Designing a minibinder for a Runella DUF5615 protein

The target, a DUF5615 domain-containing protein from Runella: MKFLLDENLPSYYSEVFCIDKNHEGFHVSDYGLTNTPDDVIRVFAQANGFTIVTFDLDFSRLAALNNEAKPSVLTFRTSKMSKTFLKSFVENHLSELLPYLETGATVTVDDRKIRIKQLPF

The starting minibinder, 92 residues long: QIKAELRILRRLYKRASPGLRPPVKDVLYPLFDIYEREDPIEIELAESAGLTEAERAALDKAEKEERERRYKALRKRFDRVVELVERDLAAQ

The predicted pose of the binder on its target:
């Protein structure tokens, strides 16, 4: 699965998703998409088969405006965000999230739990 | 019921005059934030293991009560924005 990190995450965090041959991590700067409207990034992610990874609610809210299953959105709303935290999250939880992300979902992670809502709603 | 209301707002957003799109989003986005927390598929994180079942239940109850209060506060705004957009569409 391909992951696209938005601008509010450090670009080098994308390597966390490159753990094995099954997954690839990218940052919006890899495609010249810094300072780009979120809806343009959403359309790009959909056309290129990316799951969006973000630290704010904007992409999940854009999913609410659209009647489409893709792109899936993985949103972190944790009190802390570090490369170590993200690496641990991917190692411990990504495999169980993959079926939802593959079919289309918004996934929100806070300090206590992961919440999954299937797309389209 | 929130899912149906989101579908209404999405339909109105697409049909609204450009000047009425921001007012629709101003209701749609808070309503979606509530919907995202209503009966999701949930996975508990191991880092919450320091909480008892009673403490987790109390937090969940408080969060549910807050969502219900926010939903009630959005009802008037929902009705008003629907009326505004439908009136605008009827005048075309």
């Amino acid at each position: 699965m391909k992951f696209l990190l938005d601008e509010n995450l450090p670009s080098y965090y994308s390597e966390v998703f490159c753990i094995d041959k099954n997954h690839e991590g990218f940052h919006v700067s890899d495609y010249g998409l810094t300072n780009t409207p979120d809806d343009v990034i959403r359309v790009f992610a959909q056309a290129n088969g990316f799951t969006i990874v973000t630290f704010d609610l904007d992409f999940s809210r854009l999913a609410a405006l659209n009647n489409e299953a893709k792109p899936s959105v993985l949103t972190f709303r944790t009190s802390k965000m570090s490369k170590t935290f993200l690496k641990s999250f991917v190692e411990n939880h990504l495999s169980e999230l993959l079926p939802y992300l593959e079919t289309g979902a918004t996934v929100t992670v806070d300090d206590r739990k992961i919440r999954i809502k299937q797309l389209p709603f | 019921q929130i899912k149906a209301e989101l579908r209404i707002l999405r339909r109105l957003y697409k049909r609204a005059s450009p000047g009425l799109r921001p007012p629709v989003k101003d209701v749609l986005y808070p309503l979606f934030d509530i919907y995202e927390r209503e009966d999701p598929i949930e996975i508990e994180l191991a880092e919450s293991a320091g909480l008892t079942e009673a403490e987790r239940a109390a937090l969940d109850k408080a969060e549910k009560e807050e969502r219900e209060r926010r939903y009630k506060a959005l009802r008037k705004r929902f009705d008003r924005v629907v009326e505004l957009v439908e009136r605008d569409l009827a005048a075309q």

The binder's first two helices lie against the target helix bearing Arg61 and Leu65, and against the target's last residue, Phe121. A short binder strand pairs with target Ile114 and Ile116, while helix 3 faces the positive charges of target Arg112 and Lys113. All structures and binding outcomes here are predictions, with no experimental measurements behind them.

Each step makes a few swaps in the parent, meaning the best design so far, and is compared with it. Residues belong to the binder unless marked as the target's.

1. Problem: Is binding impaired by F32Y and L45P? Solution: Not at all; predicted binding is enhanced, and this becomes the parent. In helix 2, Tyr32 keeps the old ring's contacts with target Ser60, Arg61, Ala64 and Phe121, and adds a hydrogen bond to target Thr106. Pro45, lacking an amide hydrogen, loses the loop's backbone bond to target Arg112, but neighboring Ala46 gains one to target His93. Either swap could supply the benefit.

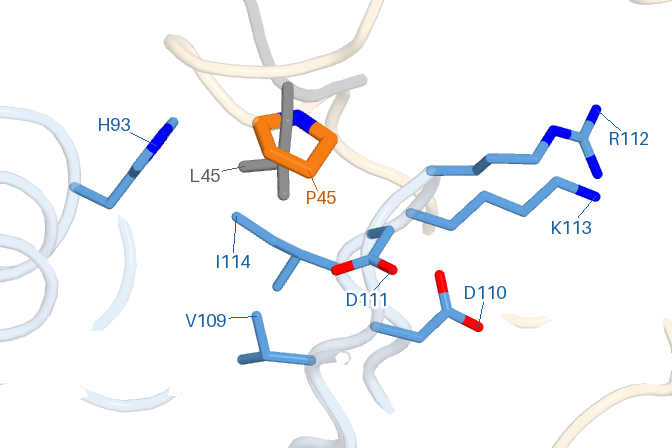
L45P near target His93, Arg112 and Lys113, with the old side chain gray, the new one orange and target residues blue. In every panel, a dashed line is a polar contact in that particular model; the description keeps to bonds found in a majority of the models.

2. Problem: Any binding penalty from I2M and Y29K? Solution: None is predicted, and no bonus either, so the parent stays. Position 2 in helix 1 has no lasting contact before or after. In helix 2, Lys29 rests against target Arg61 as tyrosine does, suggesting that a ring is dispensable there.

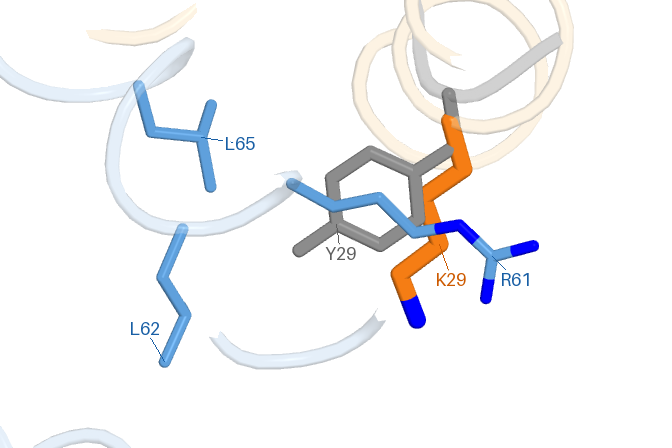
Y29K beside target Arg61, Leu62 and Leu65.

3. Problem: Do P40A, A46K and R56H make the association less stable? Solution: No, computed stability is about the same, and the parent is kept. In the loops, Ala40 adds contact with target Lys117, and Lys46 keeps the backbone bond to target His93. In helix 3, His56 still hydrogen-bonds to target Arg112 and now leans on it.

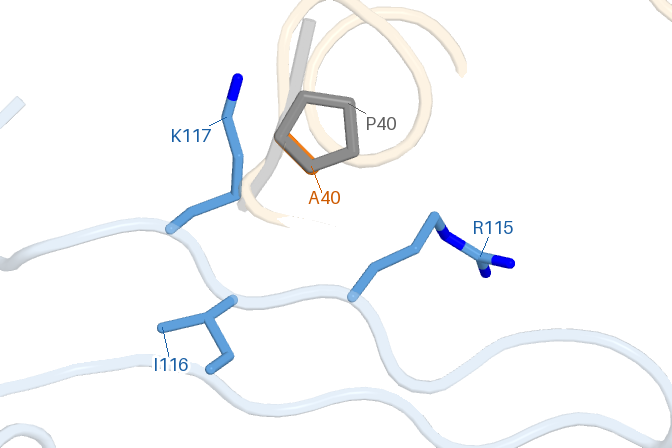
P40A beside target Arg115, Ile116 and Lys117.

4. Problem: Would R37M and D60W disrupt binding? Solution: Yes, modelled binding is weaker, and both are dropped. Trp60 in helix 3 gives up aspartate's salt bridges to target Arg112 and Lys113, a likely cost on so positive a surface. Met37 in helix 2 removes a like charge near target Arg115, but also most of the contact with it.

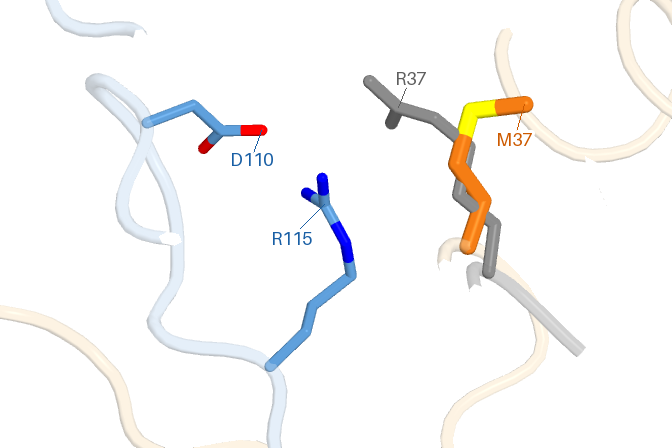
R37M near target Asp110 and Arg115.

5. Problem: Is the Y32R, I41V, A46L variant worse at binding than the parent? Solution: Yes, it is predicted to be worse and is set aside. Arg32 loses the hydrogen bond to target Thr106 and puts positive charge beside target Arg61. Leu46 leaves target Asn92 and His93 for Ile114, while Val41 preserves the strand contacts. Positions 32 and 46 therefore seem the likelier causes.

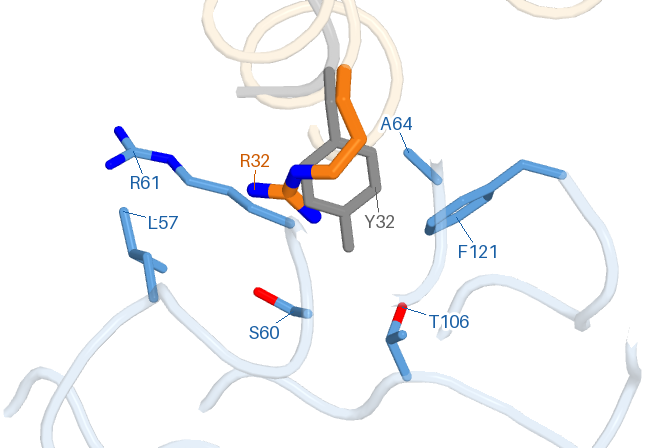
Y32R among target Ser60, Arg61, Thr106 and Phe121.

6. Problem: Is binding impaired by K3R and A46M? Solution: No, it is preserved in the model, and the parent stands. Arg3 in helix 1 meets target Phe121 just as lysine does. Met46 still touches target Asn92 and bonds to target His93 through its backbone, which may explain why a longer side chain can serve.

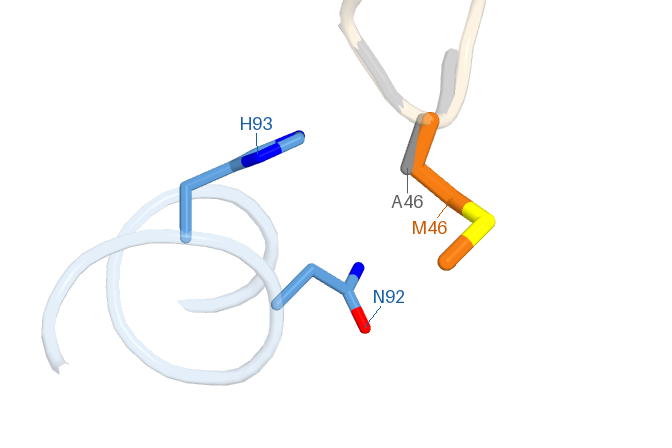
A46M beside target Asn92 and His93.

7. Problem: Any binding penalty from G19E and L28N? Solution: Neither penalty nor bonus is expected, so neither helix 2 swap is kept. Position 19 makes no sustained contact in either form. Polar Asn28 lies against target Leu65 as leucine does, so this contact apparently needs no strongly hydrophobic partner.

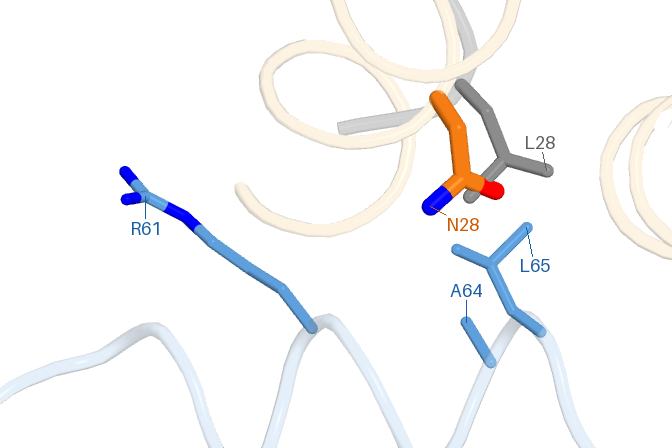
L28N near target Arg61, Ala64 and Leu65.

8. Problem: Do K25M, E42Q and I43Y make the association less stable? Solution: Yes, the predicted association is far less stable, and the parent remains. Bulky Tyr43 shifts its backbone pairing from target Ile114 to Arg112, and Ile41 loses target Tyr100, suggesting a displaced strand. Neutral Gln42 also forfeits the salt bridge to target Lys113, and Met25 in helix 2 keeps little of lysine's contact with target Leu65.

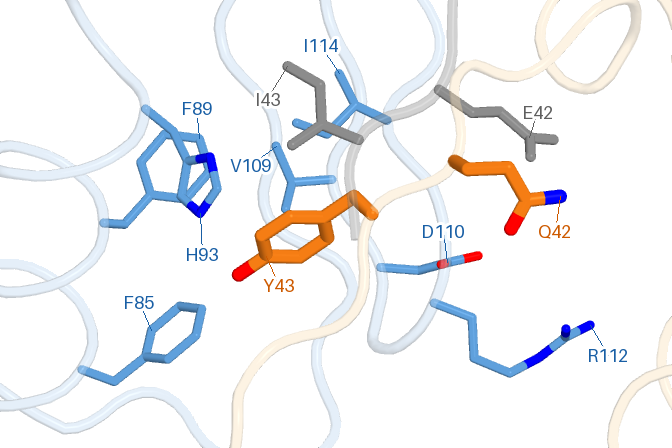
I43Y and E42Q near target Phe89, His93, Arg112 and Ile114, with the old binder laid onto the new pose.

9. Problem: Would R10H, R37E and I43V disrupt binding? Solution: Yes, computed binding suffers, and the swaps are discarded. Val43 loses backbone pairing with target Ile114 and contact with target Glu96. In helix 1, the shorter His10 hydrogen-bonds to the target backbone at Leu65 instead of Ala64. Glu37 touches target Arg115 but forms no salt bridge despite the opposite charge. A loosened strand is one plausible cause.

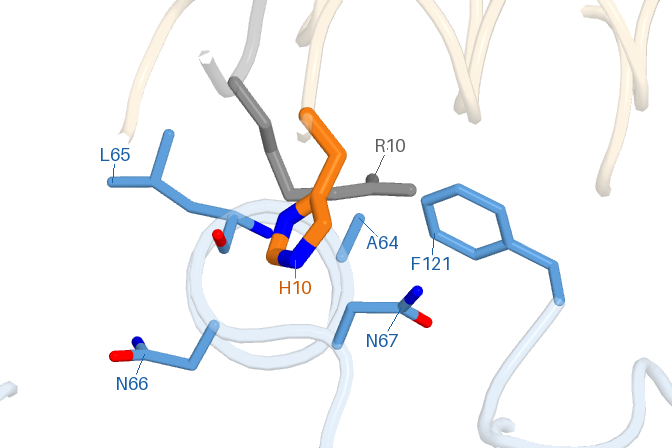
R10H near target Ala64, Leu65, Asn66 and Asn67.

10. Problem: Is the E36I, P40G variant worse at binding than the parent? Solution: No, it is predicted to be equivalent, and the parent stays. Ile36 in helix 2 loses the hydrogen bond to target Thr108 and the salt bridge to target Arg115, which Gly40 also stops touching. New contacts from Leu6 and Arg7 to target Phe121 may compensate.

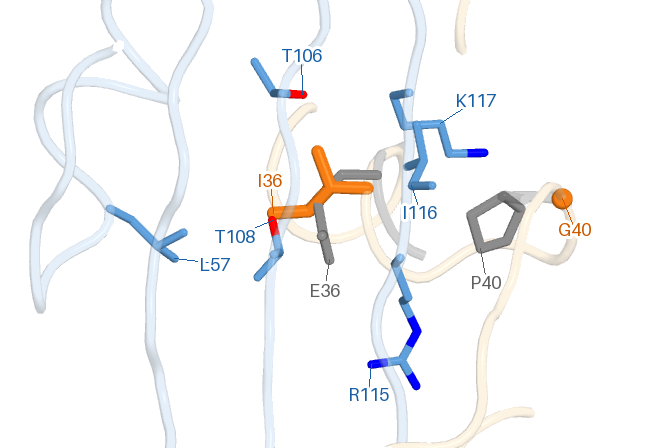
E36I and P40G near target Thr108, Arg115 and Lys117.

11. Problem: Is binding impaired by E36D, L51Y and E63R? Solution: Yes, predicted binding is severely impaired, and none is retained. Asp36 keeps glutamate's bonds, and loop position 51 only grazes target Arg112 either way. Arg63 in helix 3, however, replaces salt bridges to target Arg112 and Lys113 with a positive charge beside that arginine. Repulsion is the likeliest explanation.

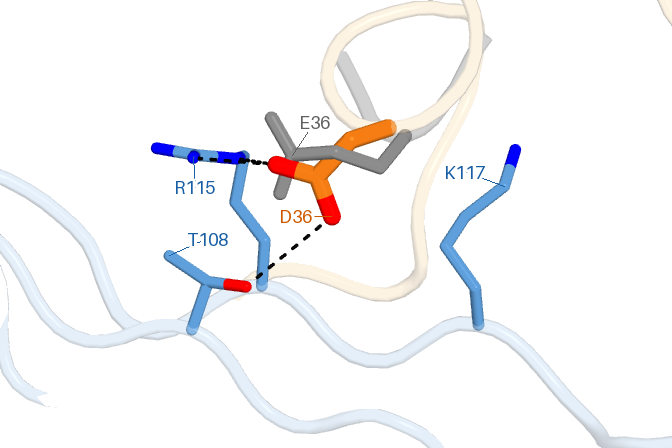
E36D beside target Thr108, Arg115 and Lys117.

12. Problem: Any binding penalty from L28N, Y29K and R56H? Solution: None; the model gives a bonus, and this becomes the parent. Asn28 now hydrogen-bonds to the backbone of target Arg61, which leucine's side chain cannot do, while Lys29 maintains contact with that arginine. His56 bonds to and rests on target Arg112, and Arg7 engages target Phe121. Each swap appears in an earlier neutral step, so the gain may depend on their combination.

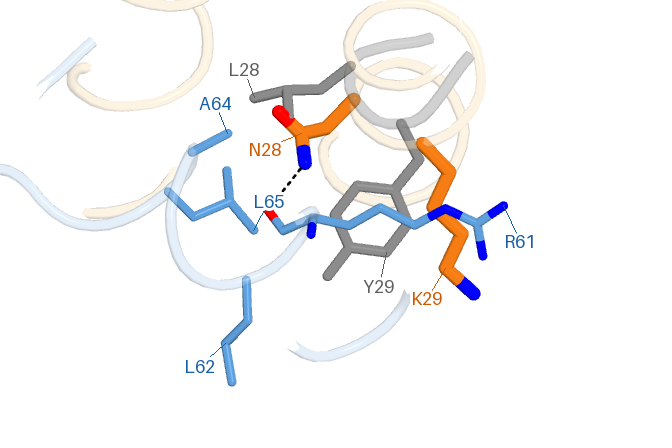
L28N and Y29K beside target Arg61, Ala64 and Leu65.

13. Problem: Do R37G and A46K make the association less stable? Solution: Yes, computed stability falls sharply, and both are dropped. In this parent, Arg37 forms a salt bridge with target Asp110 and lies along target Arg115. Glycine gives up nearly all of that and may loosen the helix, and Glu36 loses its own salt bridge. Lys46 retains the loop's contacts, so suspicion falls on Gly37.

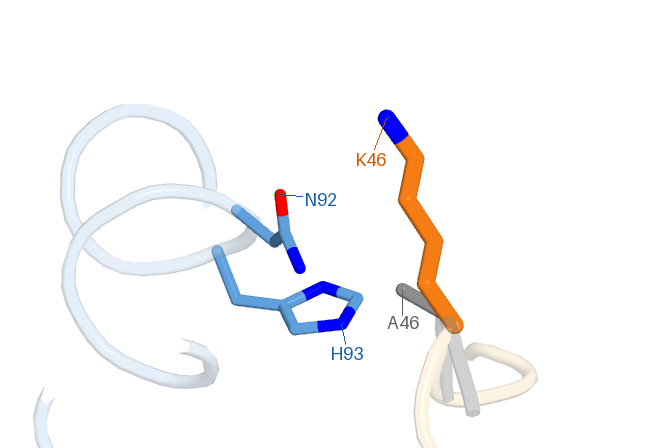
A46K beside target Asn92 and His93.

14. Problem: Would P40A, A46K and A49P disrupt binding? Solution: No, modelled binding looks undisturbed, and the parent is unchanged. Ala40 still meets target Arg115, and Lys46 still meets target Asn92 and His93. Loop residue Pro49 settles against target Asp111 and Arg112, making more contact than alanine without evident benefit.

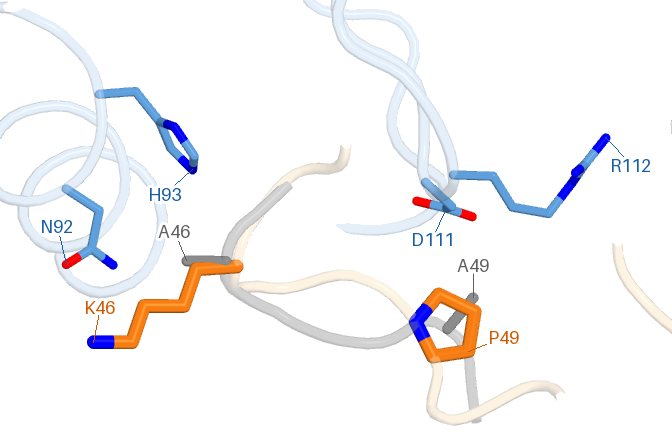
A46K and A49P near target Asn92, His93, Asp111 and Arg112.

15. Problem: Is the E44V, D88A variant worse at binding than the parent? Solution: Yes, it is predicted to be much worse and is set aside. Loop residue Glu44 only brushes target His93, and valine only brushes target Arg112 and Lys113. Position 88 in helix 3 has no persistent contact either way. Arg7 loses target Phe121, but the contacts do not explain so large a drop.

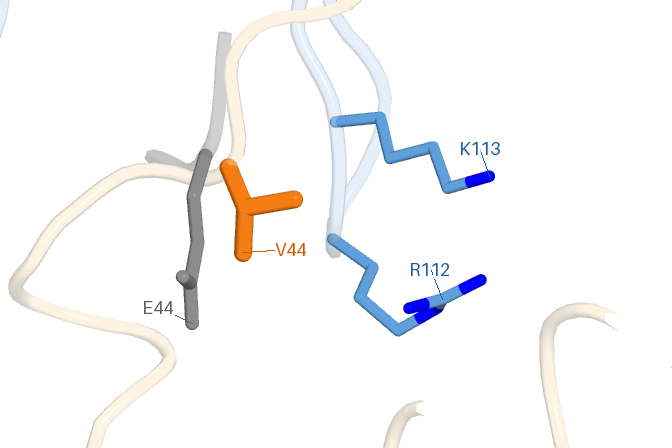
E44V near target Arg112 and Lys113.

16. Problem: Is binding impaired by E38D, E44V and A46K? Solution: Yes, greatly so in the prediction, and the parent stands. Loop residue Asp38 keeps the backbone bond to target Lys117, and Lys46 keeps its bond to target His93 while slipping off target Asn92. Val44 again makes little contact. Its presence in two large losses suggests that Glu44 matters, perhaps through loop shape or long-range attraction to the positive site.

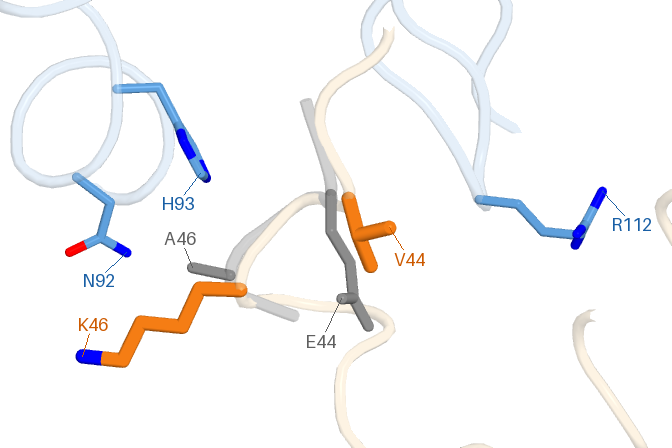
A46K and E44V near target Asn92, His93 and Arg112.

17. Problem: Any binding penalty from R37K, E38I and E42F? Solution: Yes, a large predicted penalty, so none is kept. Lys37 stays near the like charge of target Arg115 but loses arginine's salt bridge to target Asp110. Ile38 loses the backbone bond to target Lys117, and Phe42 touches target Lys113 without pairing with its charge. Any of these losses could contribute.

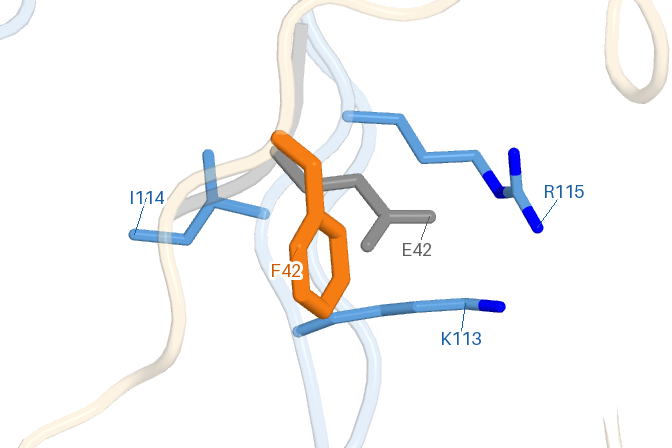
E42F beside target Lys113, Ile114 and Arg115.

18. Problem: Do P40A and A49P make the association less stable? Solution: No, expected stability is about the same, and the parent remains. Ala40 preserves contact with target Arg115, and Pro49 again nestles against target Asp111 and Arg112. The matching result in step 14 suggests that A46K makes little difference there.

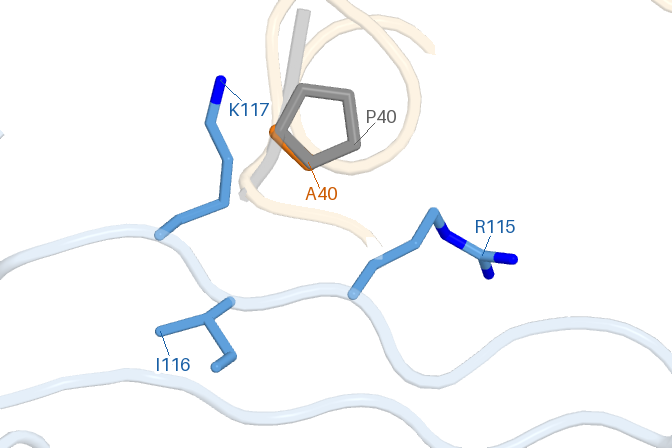
P40A near target Arg115, Ile116 and Lys117.

19. Problem: Would L9F, D33N and Y35F disrupt binding? Solution: Yes, predicted binding is badly disrupted, and the swaps are discarded. The variant cannot be placed reliably on the target, so its contacts are unknown. In the parent's helix 2, Asp33 forms a salt bridge with target Arg61, and Tyr35 sits against target Lys117 and Phe121. Leu9 in helix 1 just skims target Leu65. The lost charge, the lost hydroxyl or the added bulk could each be responsible.

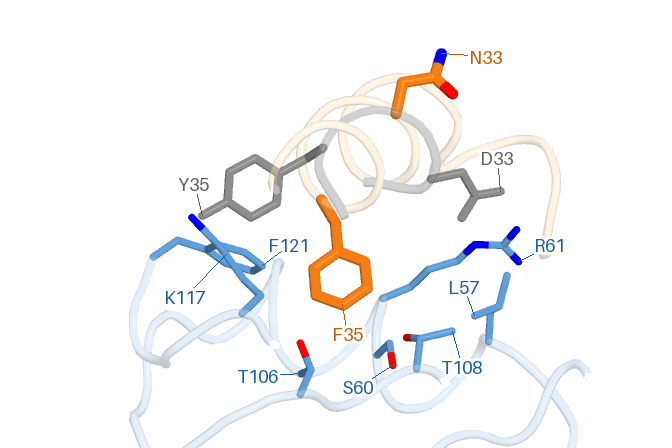
Y35F and D33N near target Arg61, Lys117 and Phe121.

The best design overall comes from step 12 and carries L28N, Y29K, F32Y, L45P and R56H. It is predicted to bind better than the start, with a confidently modelled interface.

Its sequence: QIKAELRILRRLYKRASPGLRPPVKDVNKPLYDIYEREDPIEIEPAESAGLTEAEHAALDKAEKEERERRYKALRKRFDRVVELVERDLAAQ

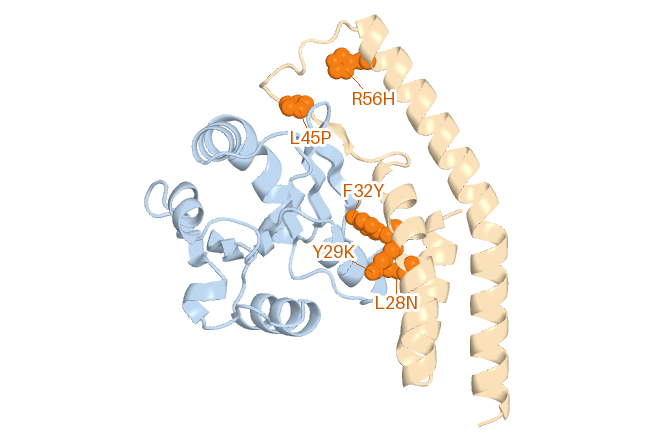
The final complex, with the target pale blue, the binder pale orange and side chains that differ from the start as orange spheres.

What does this target want from a binder? The predictions favor acidic side chains facing its positive ones: Asp60 and Glu63 at target Arg112, Glu42 at target Lys113, and possibly Asp33 at target Arg61. They also favor keeping Arg37 by target Asp110, and Glu44 despite its scant contact. Because the swaps come in groups, these individual roles are inferences.

The favored strand pairs with target Ile116 and Ile114 through branched hydrophobic residues, Ile41 and Ile43, and leads into a loop containing Pro45. Along the helices, the best model sets Tyr32 and Tyr35 against target Phe121, with Tyr32 also bonding to target Thr106, while Arg7 and Arg10 bond to the target's terminal backbone. Polar Asn28, Lys29 and His56 help as a set.

Positions 3, 36, 40 and 49 tolerate some change, and position 46 accepts lysine or methionine. The predictions argue against positive charge at 32 or 63, replacing the acids at 42, 44 or 60, replacing Arg37, and exchanging Ile43 for either bulkier tyrosine or smaller valine.